Side chain choices in a minibinder for a PIN domain protein

A threonine, small and polar among leucines, alanines and a methionine, sits midway along an exposed helix of the target, a PIN domain-containing protein. An 85-residue minibinder lays two helices across this surface and the loops beside it. All structures here are computed, as is every judgment of whether a substitution strengthens, weakens or preserves binding; nothing is measured.

Target sequence: MNGYGHVYVIDNNALSVVNREHRGSDFFKQHCRIPSEVLHEAEGFPDIEELKHLEYPTTVSVLALLTEVMASVPVGDTKLVDLYANLGNADPLVVACALDGQRGDADKLFAPAWTVVSGDKAVQAKATEFGLAVITNQEFLAVLEPGRPDGGD

Starting binder: DEFTPEQLRLLDEGEVLVSHLEEVRRRGTGRVEEAEAAGDPARVARAKARLKREIDEAAEPIRRFIVRIIRVRMREKAEAERRGQ

Backbone model:
Amino acid sequence: MNGYGHVYVIDNNALSVVNREHRGSDFFKQHCRIPSEVLHEAEGFPDIEELKHLEYPTTVSVLALLTEVMASVPVGDTKLVDLYANLGNADPLVVACALDGQRGDADKLFAPAWTVVSGDKAVQAKATEFGLAVITNQEFLAVLEPGRPDGGD
Amino acid sequence: DEFTPEQLRLLDEGEVLVSHLEEVRRRGTGRVEEAEAAGDPARVARAKARLKREIDEAAEPIRRFIVRIIRVRMREKAEAERRGQ
């Protein structure tokens, strides 16, 4: 097994669409990271104590990268800012955390692809702008649910 | 580094807040571990409840700080719109 595939940084929407079997799987535990603010939003999940082991913490480095991400938003484009500031969505942190992970791995010979999971086009566009891999929630579910070996016949 | 002077001051504040949260986590986790080692379920429950409250209290200023960073960008956007329009 290769530990250098992907690390998926997930937002509240992605976390909400996966079920508890997905969240409890070895794959999820090994390959997913959840920003601190997303975990705060997920406090009501029955498995929250297990999810906390996957925390991507809000460090000074993450805060600096959040500032860089927000400085890159063009004047007149309010979608990403409105998601965080007005709707309580942690999406800007998802991008900042994934970027922090990618930059922290920059000197490694073998590093995973830090991948933002989002169905929101503004988040996808920002992640792409900063050179991060991006997948949709549906693509993420497919990664978590590889076809089971045929046991029916 | 392309931060404005205001953003640099904000990052200094962020460092203090993050360091405080890290210390809260370290101390609170230590108390939970001690209670677990003592085999006292009531003490474990109290230590975990205290840790949760202290983390929530330490995290709240960080959330407000993140909103402040976003507000700085929104203010710069509004100023740029007035100049360009």
């Amino acid at each position: 097994m290769n530990g250098y595939g992907h690390v998926y940084v997930i937002d509240n929407n992605a976390l909400s669409v996966v079920n508890r079997e997905h969240r409890g799987s070895d794959f999820f535990k090994q390959h997913c990271r959840i920003p601190s603010e997303v975990l705060h939003e997920a406090e009501g999940f029955p498995d929250i104590e297990e999810l906390k082991h996957l925390e991507y913490p809000t460090t000074v480095s993450v805060l600096a990268l959040l500032t860089e991400v927000m400085a890159s938003v063009p004047v007149g484009d309010t979608k990403l800012v409105d998601l965080y500031a007005n709707l309580g969505n942690a999406d800007p942190l998802v991008v900042a955390c994934a970027l922090d992970g990618q930059r922290g791995d920059a000197d490694k010979l073998f590093a995973p692809a830090w991948t933002v999971v989002s169905g929101d086009k503004a988040v996808q566009a920002k992640a792409t702008e900063f050179g991060l891999a991006v997948i949709t929630n549906q693509e993420f579910l497919a990664v978590l649910e590889p076809g089971r070996p045929d046991g029916g016949d | 580094d392309e931060f404005t002077p205001e953003q640099l001051r904000l990052l200094d504040e962020g460092e203090v807040l993050v360091s405080h949260l890290e210390e809260v986590r370290r101390r609170g986790t230590g108390r939970v571990e001690e209670a677990e080692a003592a085999g006292d379920p009531a003490r474990v429950a109290r230590a975990k409840a205290r840790l949760k409250r202290e983390i929530d209290e330490a995290a709240e200023p960080i959330r407000r700080f993140i909103v402040r960073i976003i507000r700085v960008r929104m203010r710069e956007k509004a100023e740029a719109e007035r100049r360009g329009q």

Each round makes one substitution in the current lead, the best binder so far.

Round 1 changes isoleucine 69 to asparagine in the binder's second helix, where the isoleucine rests against target Thr67. After this substitution, the binder is predicted to hold the target more loosely than the starting design does. No reliable bound arrangement emerges, so the new contacts are unknown. A polar amide is probably a poor replacement for a hydrocarbon surface here.

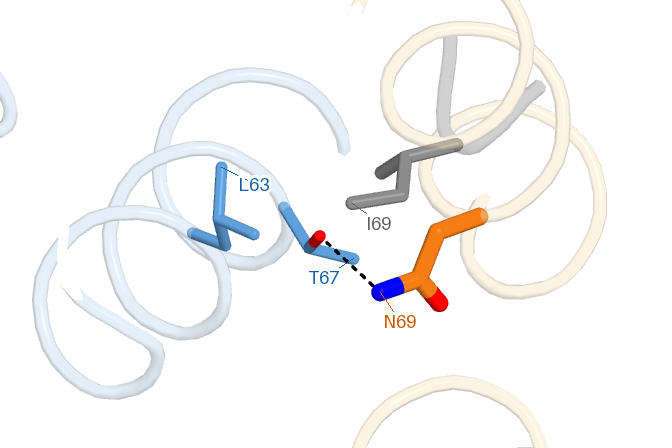
Isoleucine 69 to asparagine, with the old side chain in gray, the new one in orange, and target Leu63 and Thr67 in blue. Throughout, dashed lines are the polar contacts of just the one model drawn; the text goes by what most predictions agree on, which may be fewer bonds.

For round 2, consider aspartate 1 to tyrosine, in the binder's opening loop, where the aspartate has no lasting contact with the target. Predicted affinity rises greatly, and this variant becomes the current lead. Tyr1 lies against target Glu68 and Ala71. Elsewhere, binder Ile69 gains target Leu63 and Leu66, while binder Ile66 lets go of Leu63. The broad ring likely helps by covering more of the target helix.

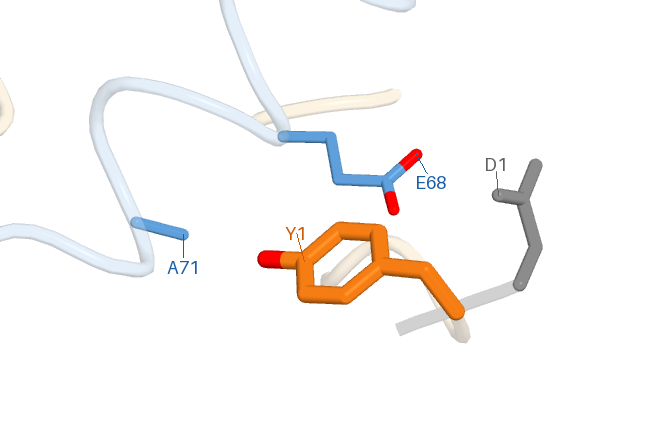
Aspartate 1 to tyrosine, beside target Glu68 and Ala71.

Round 3 makes a change in the second helix: aspartate 56 to threonine. The aspartate sits near target Glu43, another negative charge. The computed outcome is essentially no change, and Asp56 stays. Threonine forms no persistent contact, and the repulsion it removes may have been weak, as is common between charges surrounded by water.

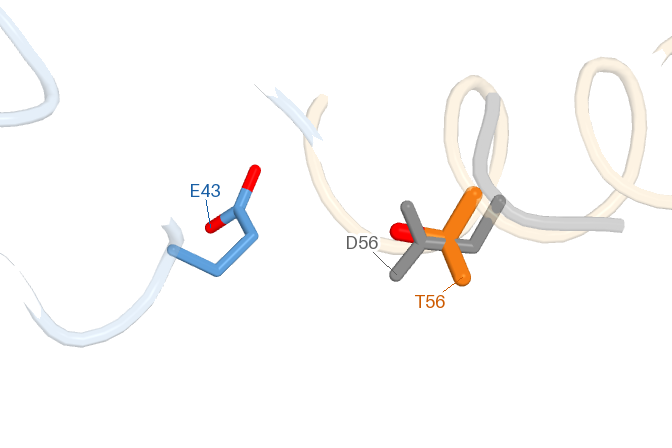
Aspartate 56 to threonine, with target Glu43.

Round 4 changes arginine 73 to phenylalanine, where the second helix only grazes target Met70 and Ala71. Afterward, the modelled hold is looser than the current lead's. The ring presses on target Thr67, Met70 and Ala71, but binder Phe3 loses target Ala64 and binder Ile69 loses target Leu63. A large, rigid group here may make its own contacts at its neighbors' expense.

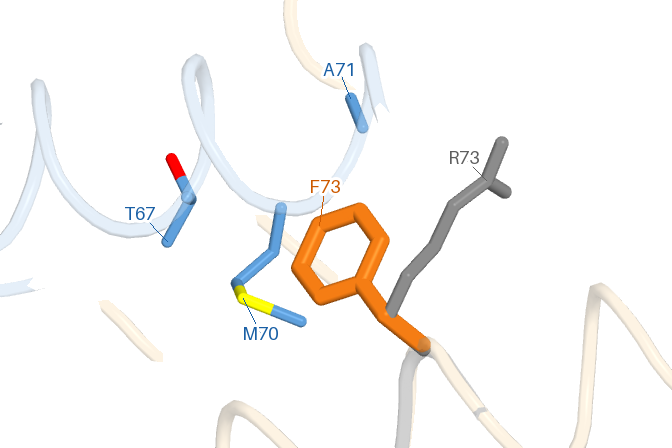
Arginine 73 to phenylalanine, facing target Thr67, Met70 and Ala71.

In round 5, consider tyrosine 1 to alanine, replacing the ring that lies on target Glu68 and Ala71. Relative to the current lead, predicted affinity falls steeply. Ala1 touches only Glu68. Binder Ile66 picks up target Leu63 and Leu93, while binder Ile69 loses Leu63. A methyl group is presumably too small to span the surface that tyrosine covers.

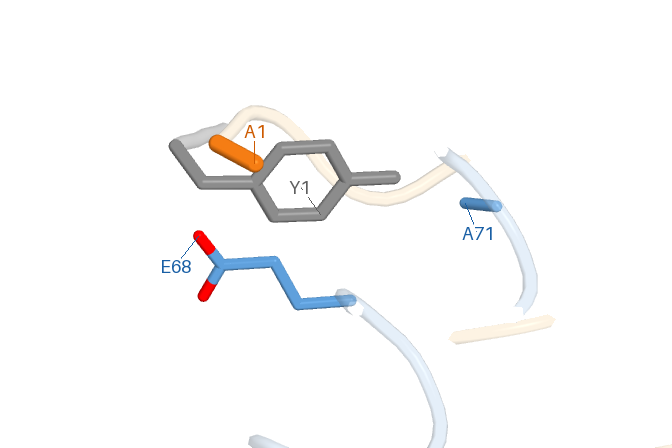
Tyrosine 1 to alanine, beside target Glu68 and Ala71.

Round 6 brings a change to the second helix: isoleucine 66 to methionine. The isoleucine contacts target Glu37, Leu66 and Tyr84. The result is a decline in predicted binding. Methionine trades Glu37 for target Leu63 and Leu93, and binder Arg73 gains a hydrogen bond to the backbone of target Met70. These contacts do not explain the decline, though fixing a flexible side chain in place may carry a cost.

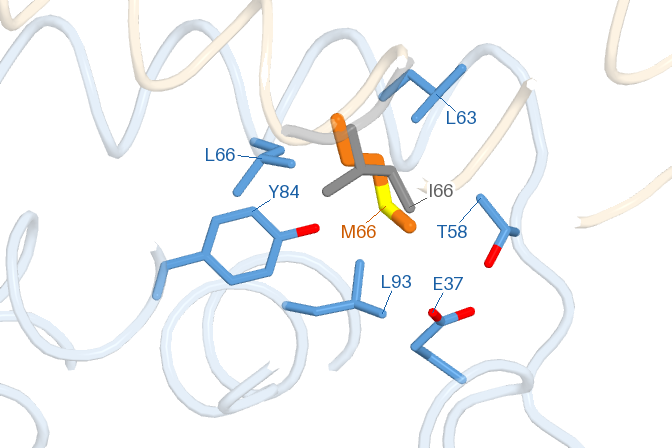
Isoleucine 66 to methionine, among target Glu37, Leu63, Leu66, Tyr84 and Leu93.

Round 7 changes arginine 63 to serine. From the second helix, this arginine leans on target Glu37 and His40, forming a salt bridge with the former and a hydrogen bond with the latter. With serine, the binder is expected to hold on about as tightly as the current lead, which keeps Arg63. Ser63 makes just a hydrogen bond to Glu37, suggesting that the larger polar network adds little net benefit.

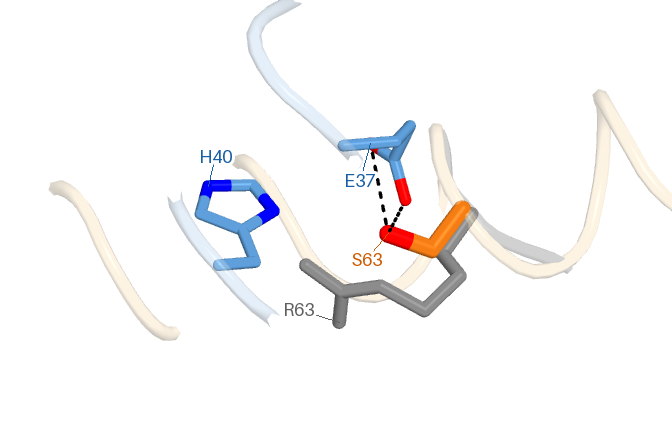
Arginine 63 to serine, with target Glu37 and His40.

For round 8, take tyrosine 1 to arginine, again replacing the ring on target Glu68 and Ala71. Computed affinity is much lower than the current lead's. Arg1 lies against Glu68 and forms a salt bridge with it, but loses Ala71 and approaches the like charge of target Arg103. The ion pair apparently cannot offset the lost ring and the possible repulsion.

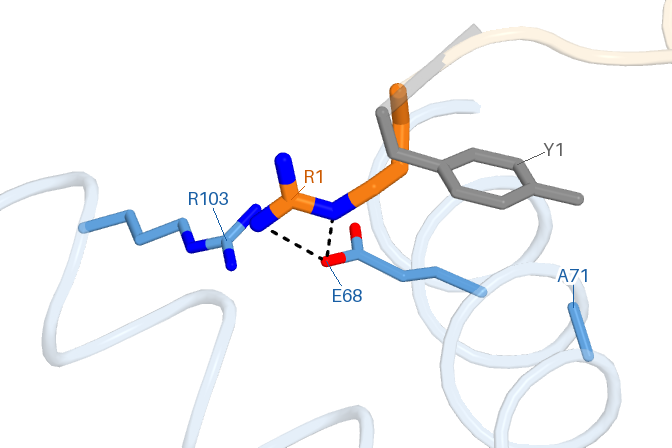
Tyrosine 1 to arginine, near target Glu68, Ala71 and Arg103.

Round 9 alters the first helix: valine 18 to leucine, where the valine meets target Thr59 and Val60. Predicted binding is about unchanged, so Val18 stays. Leucine also reaches target Thr58 and Leu63, but the salt bridge from binder Arg25 to target Glu55 disappears. The gain and the loss may cancel.

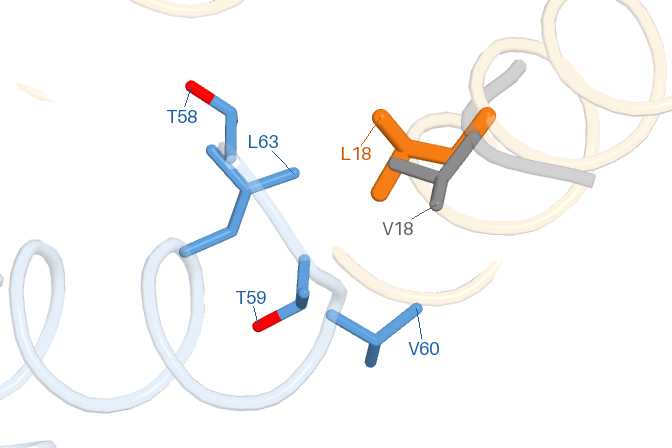
Valine 18 to leucine, facing target Thr58, Thr59, Val60 and Leu63.

Round 10 changes leucine 11 to phenylalanine, where the first helix sits against target Leu63 and Ala64. After the substitution, the binder is predicted to hold on far more loosely than the current lead. Its placement on the target becomes uncertain, leaving no contacts to interpret. Both residues are hydrophobic, so the likely problem is a ring too large for the space.

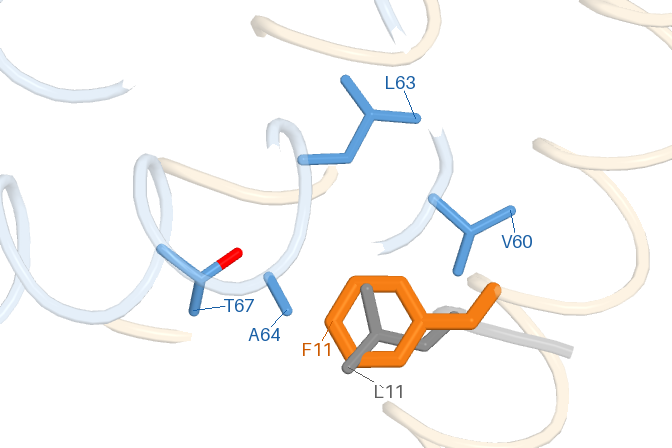
Leucine 11 to phenylalanine, with target Val60, Leu63, Ala64 and Thr67.

In round 11, consider phenylalanine 3 to tryptophan, at a loop position resting on target Ala64 and Thr67. Modelled affinity drops sharply. Tryptophan touches the same residues, so the contacts alone offer no explanation. Its larger double ring may fit awkwardly between the loop and the target helix.

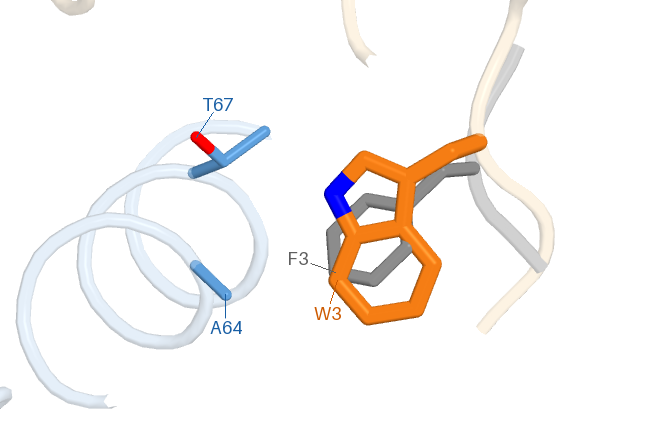
Phenylalanine 3 to tryptophan, beside target Ala64 and Thr67.

Round 12 makes a change late in the second helix: lysine 77 to tyrosine. The lysine touches Val75 in a target loop. The prediction is no real change in binding, and Lys77 stays. Tyrosine keeps Val75 and adds target Gly76, but this rim is perhaps too exposed for the extra contact to matter.

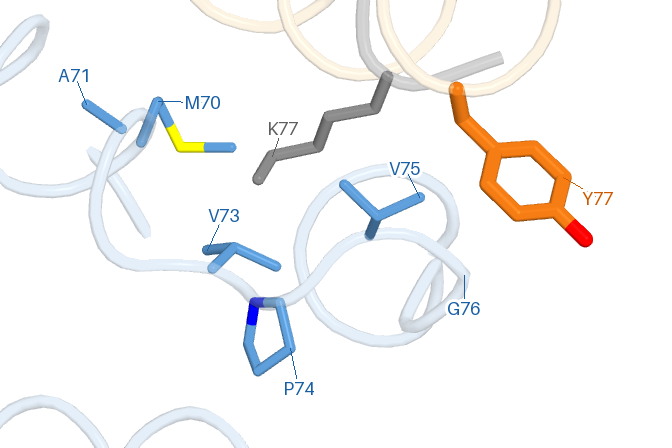
Lysine 77 to tyrosine, near target Ala71, Val73, Pro74, Val75 and Gly76.

Round 13 changes glutamate 81 to histidine, one helical turn farther along, where the glutamate just brushes target Val75. Afterward, the computed hold is about as tight as that of the current lead, which retains Glu81. Histidine sits more fully against Val75, again suggesting that added contact with this loop is worth little.

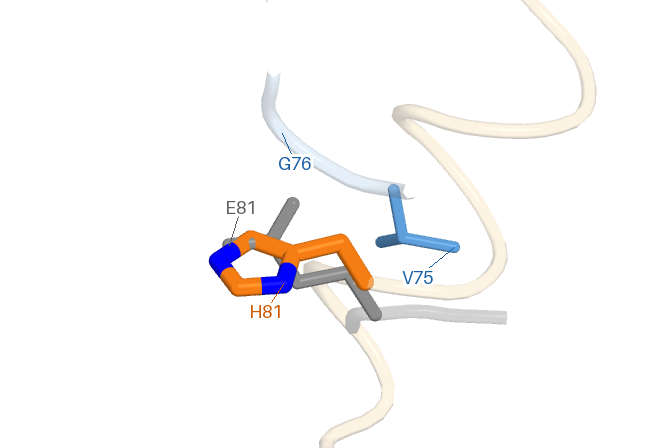
Glutamate 81 to histidine, with target Val75 and Gly76.

For round 14, consider arginine 73 to valine, replacing the long, charged side chain that skims target Met70 and Ala71. Predicted affinity is greatly raised, and this variant, carrying Tyr1 and Val73, becomes the current lead. The valine nestles against target Thr67, Met70 and Ala71. Binder Ile66 gains target Leu93, binder Met74 gains target Met70, and binder Lys77 forms a hydrogen bond to the backbone of target Ala71. Phenylalanine reaches the same residues from position 73 in round 4, so valine's advantage is probably its compactness, which would let the surrounding helix settle against the target.

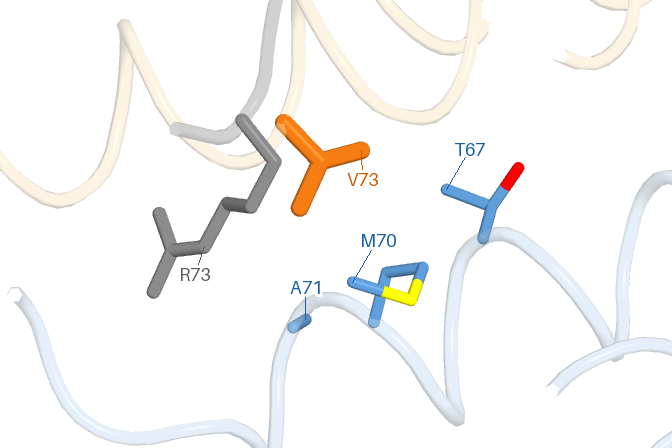
Arginine 73 to valine, facing target Thr67, Met70 and Ala71.

Round 15 alters the first helix: glycine 14 to asparagine, where the glycine makes only faint contact with target Leu63. The outcome is a large decline in predicted binding. Asn14 pushes against Leu63, binder Phe65 loses that residue, and binder Ile66 and Ile69 both lose target Leu66. Having no side chain, glycine seems to leave room for these neighbors to reach the target.

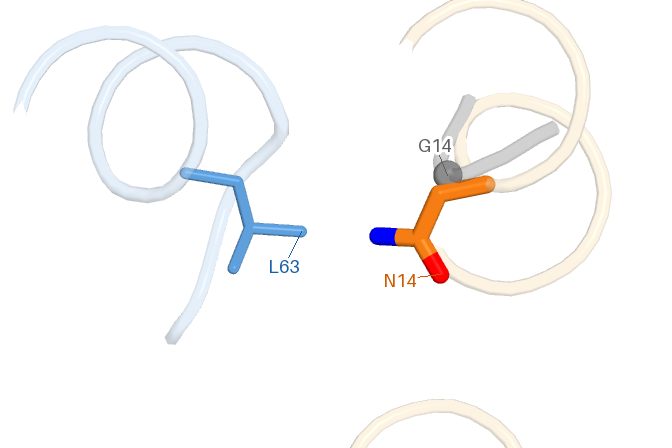
Glycine 14 to asparagine, beside target Leu63.

Round 16 changes arginine 63 to lysine, returning to the residue that bonds with target Glu37 and His40. With lysine, the binder is expected to hold on about as tightly as the current lead, and Arg63 remains. Lys63 touches Glu37 but makes neither the salt bridge nor the hydrogen bond. As with serine, those bonds appear dispensable, perhaps because water competes for them.

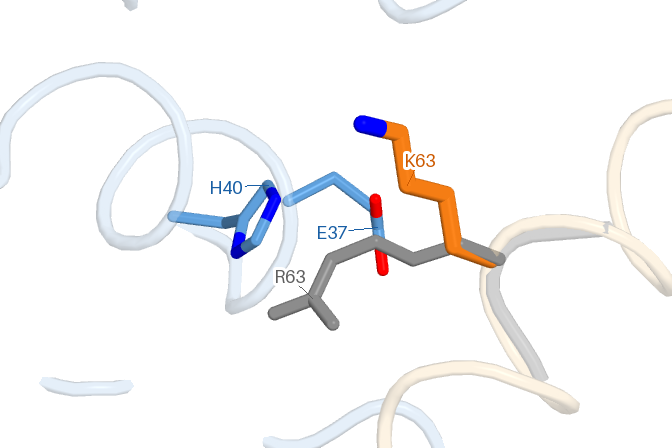
Arginine 63 to lysine, with target Glu37 and His40.

In round 17, take valine 73 to asparagine, where the binder's valine fits against target Thr67, Met70 and Ala71. Relative to the current lead, computed affinity is lowered. Asn73 only grazes Thr67 and Met70, and binder Ile66 loses target Leu93, although binder Lys77 gains a hydrogen bond to the backbone of the target's own Val73. Asparagine is close to valine in size, so the position likely needs nonpolar character as well as compactness.

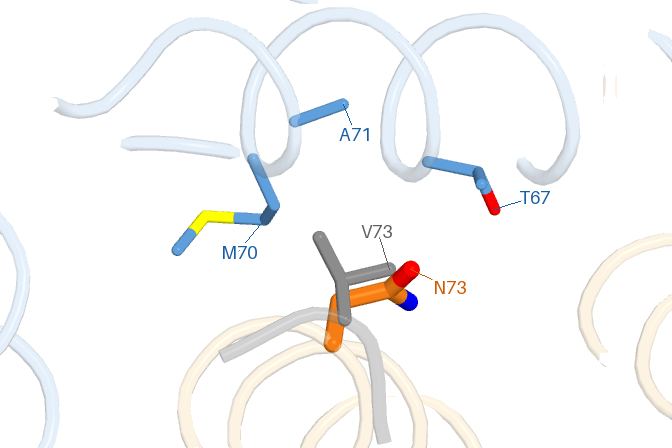
Valine 73 to asparagine, facing target Thr67, Met70 and Ala71.

Round 18 makes a change in the second helix: arginine 71 to lysine. The arginine lightly touches Leu83 in a target loop. Predicted binding stays about level, and Arg71 is kept. Lysine rests more firmly on Leu83, but the two long, positive side chains seem interchangeable here.

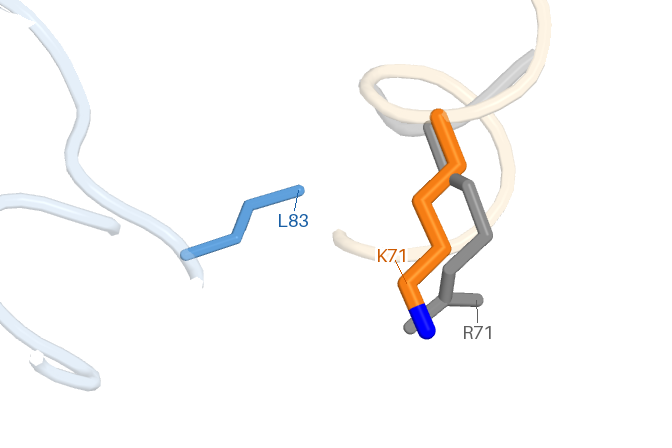
Arginine 71 to lysine, beside target Leu83.

The best design overall comes from round 14. It carries aspartate 1 to tyrosine and arginine 73 to valine, and it is predicted to bind far better than the starting binder, with a confidently modelled interface.

Final binder: YEFTPEQLRLLDEGEVLVSHLEEVRRRGTGRVEEAEAAGDPARVARAKARLKREIDEAAEPIRRFIVRIIRVVMREKAEAERRGQ

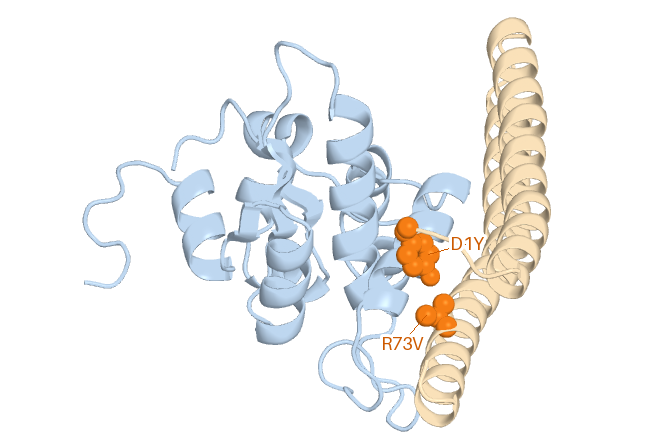
The final complex, with the target in pale blue, the binder in pale orange, and binder Tyr1 and Val73 as orange spheres.

The predictions favor a close, mostly nonpolar fit along the target helix from Val60 to Ala71. On the binder, that means a broad ring such as tyrosine at position 1, in preference to aspartate, alanine or arginine. It also means a compact hydrophobic residue such as valine at 73, in preference to arginine, phenylalanine or asparagine. Binder Phe3, Leu11, Ile66 and Ile69 carry the middle of the interface, with Gly14 apparently leaving room for close packing. Binder Phe65, Ile70 and Met74 add nonpolar contacts, though no round tests them.

The predictions disfavor larger rings at binder positions 3 and 11, asparagine at 14 or 69, and methionine at 66. They are largely indifferent to the substitutions tried at 18, 56, 63, 71, 77 and 81, even when a salt bridge is lost or a contact is added. For this target, modelled binding responds most to side chains whose size and shape suit that helix without displacing their neighbors.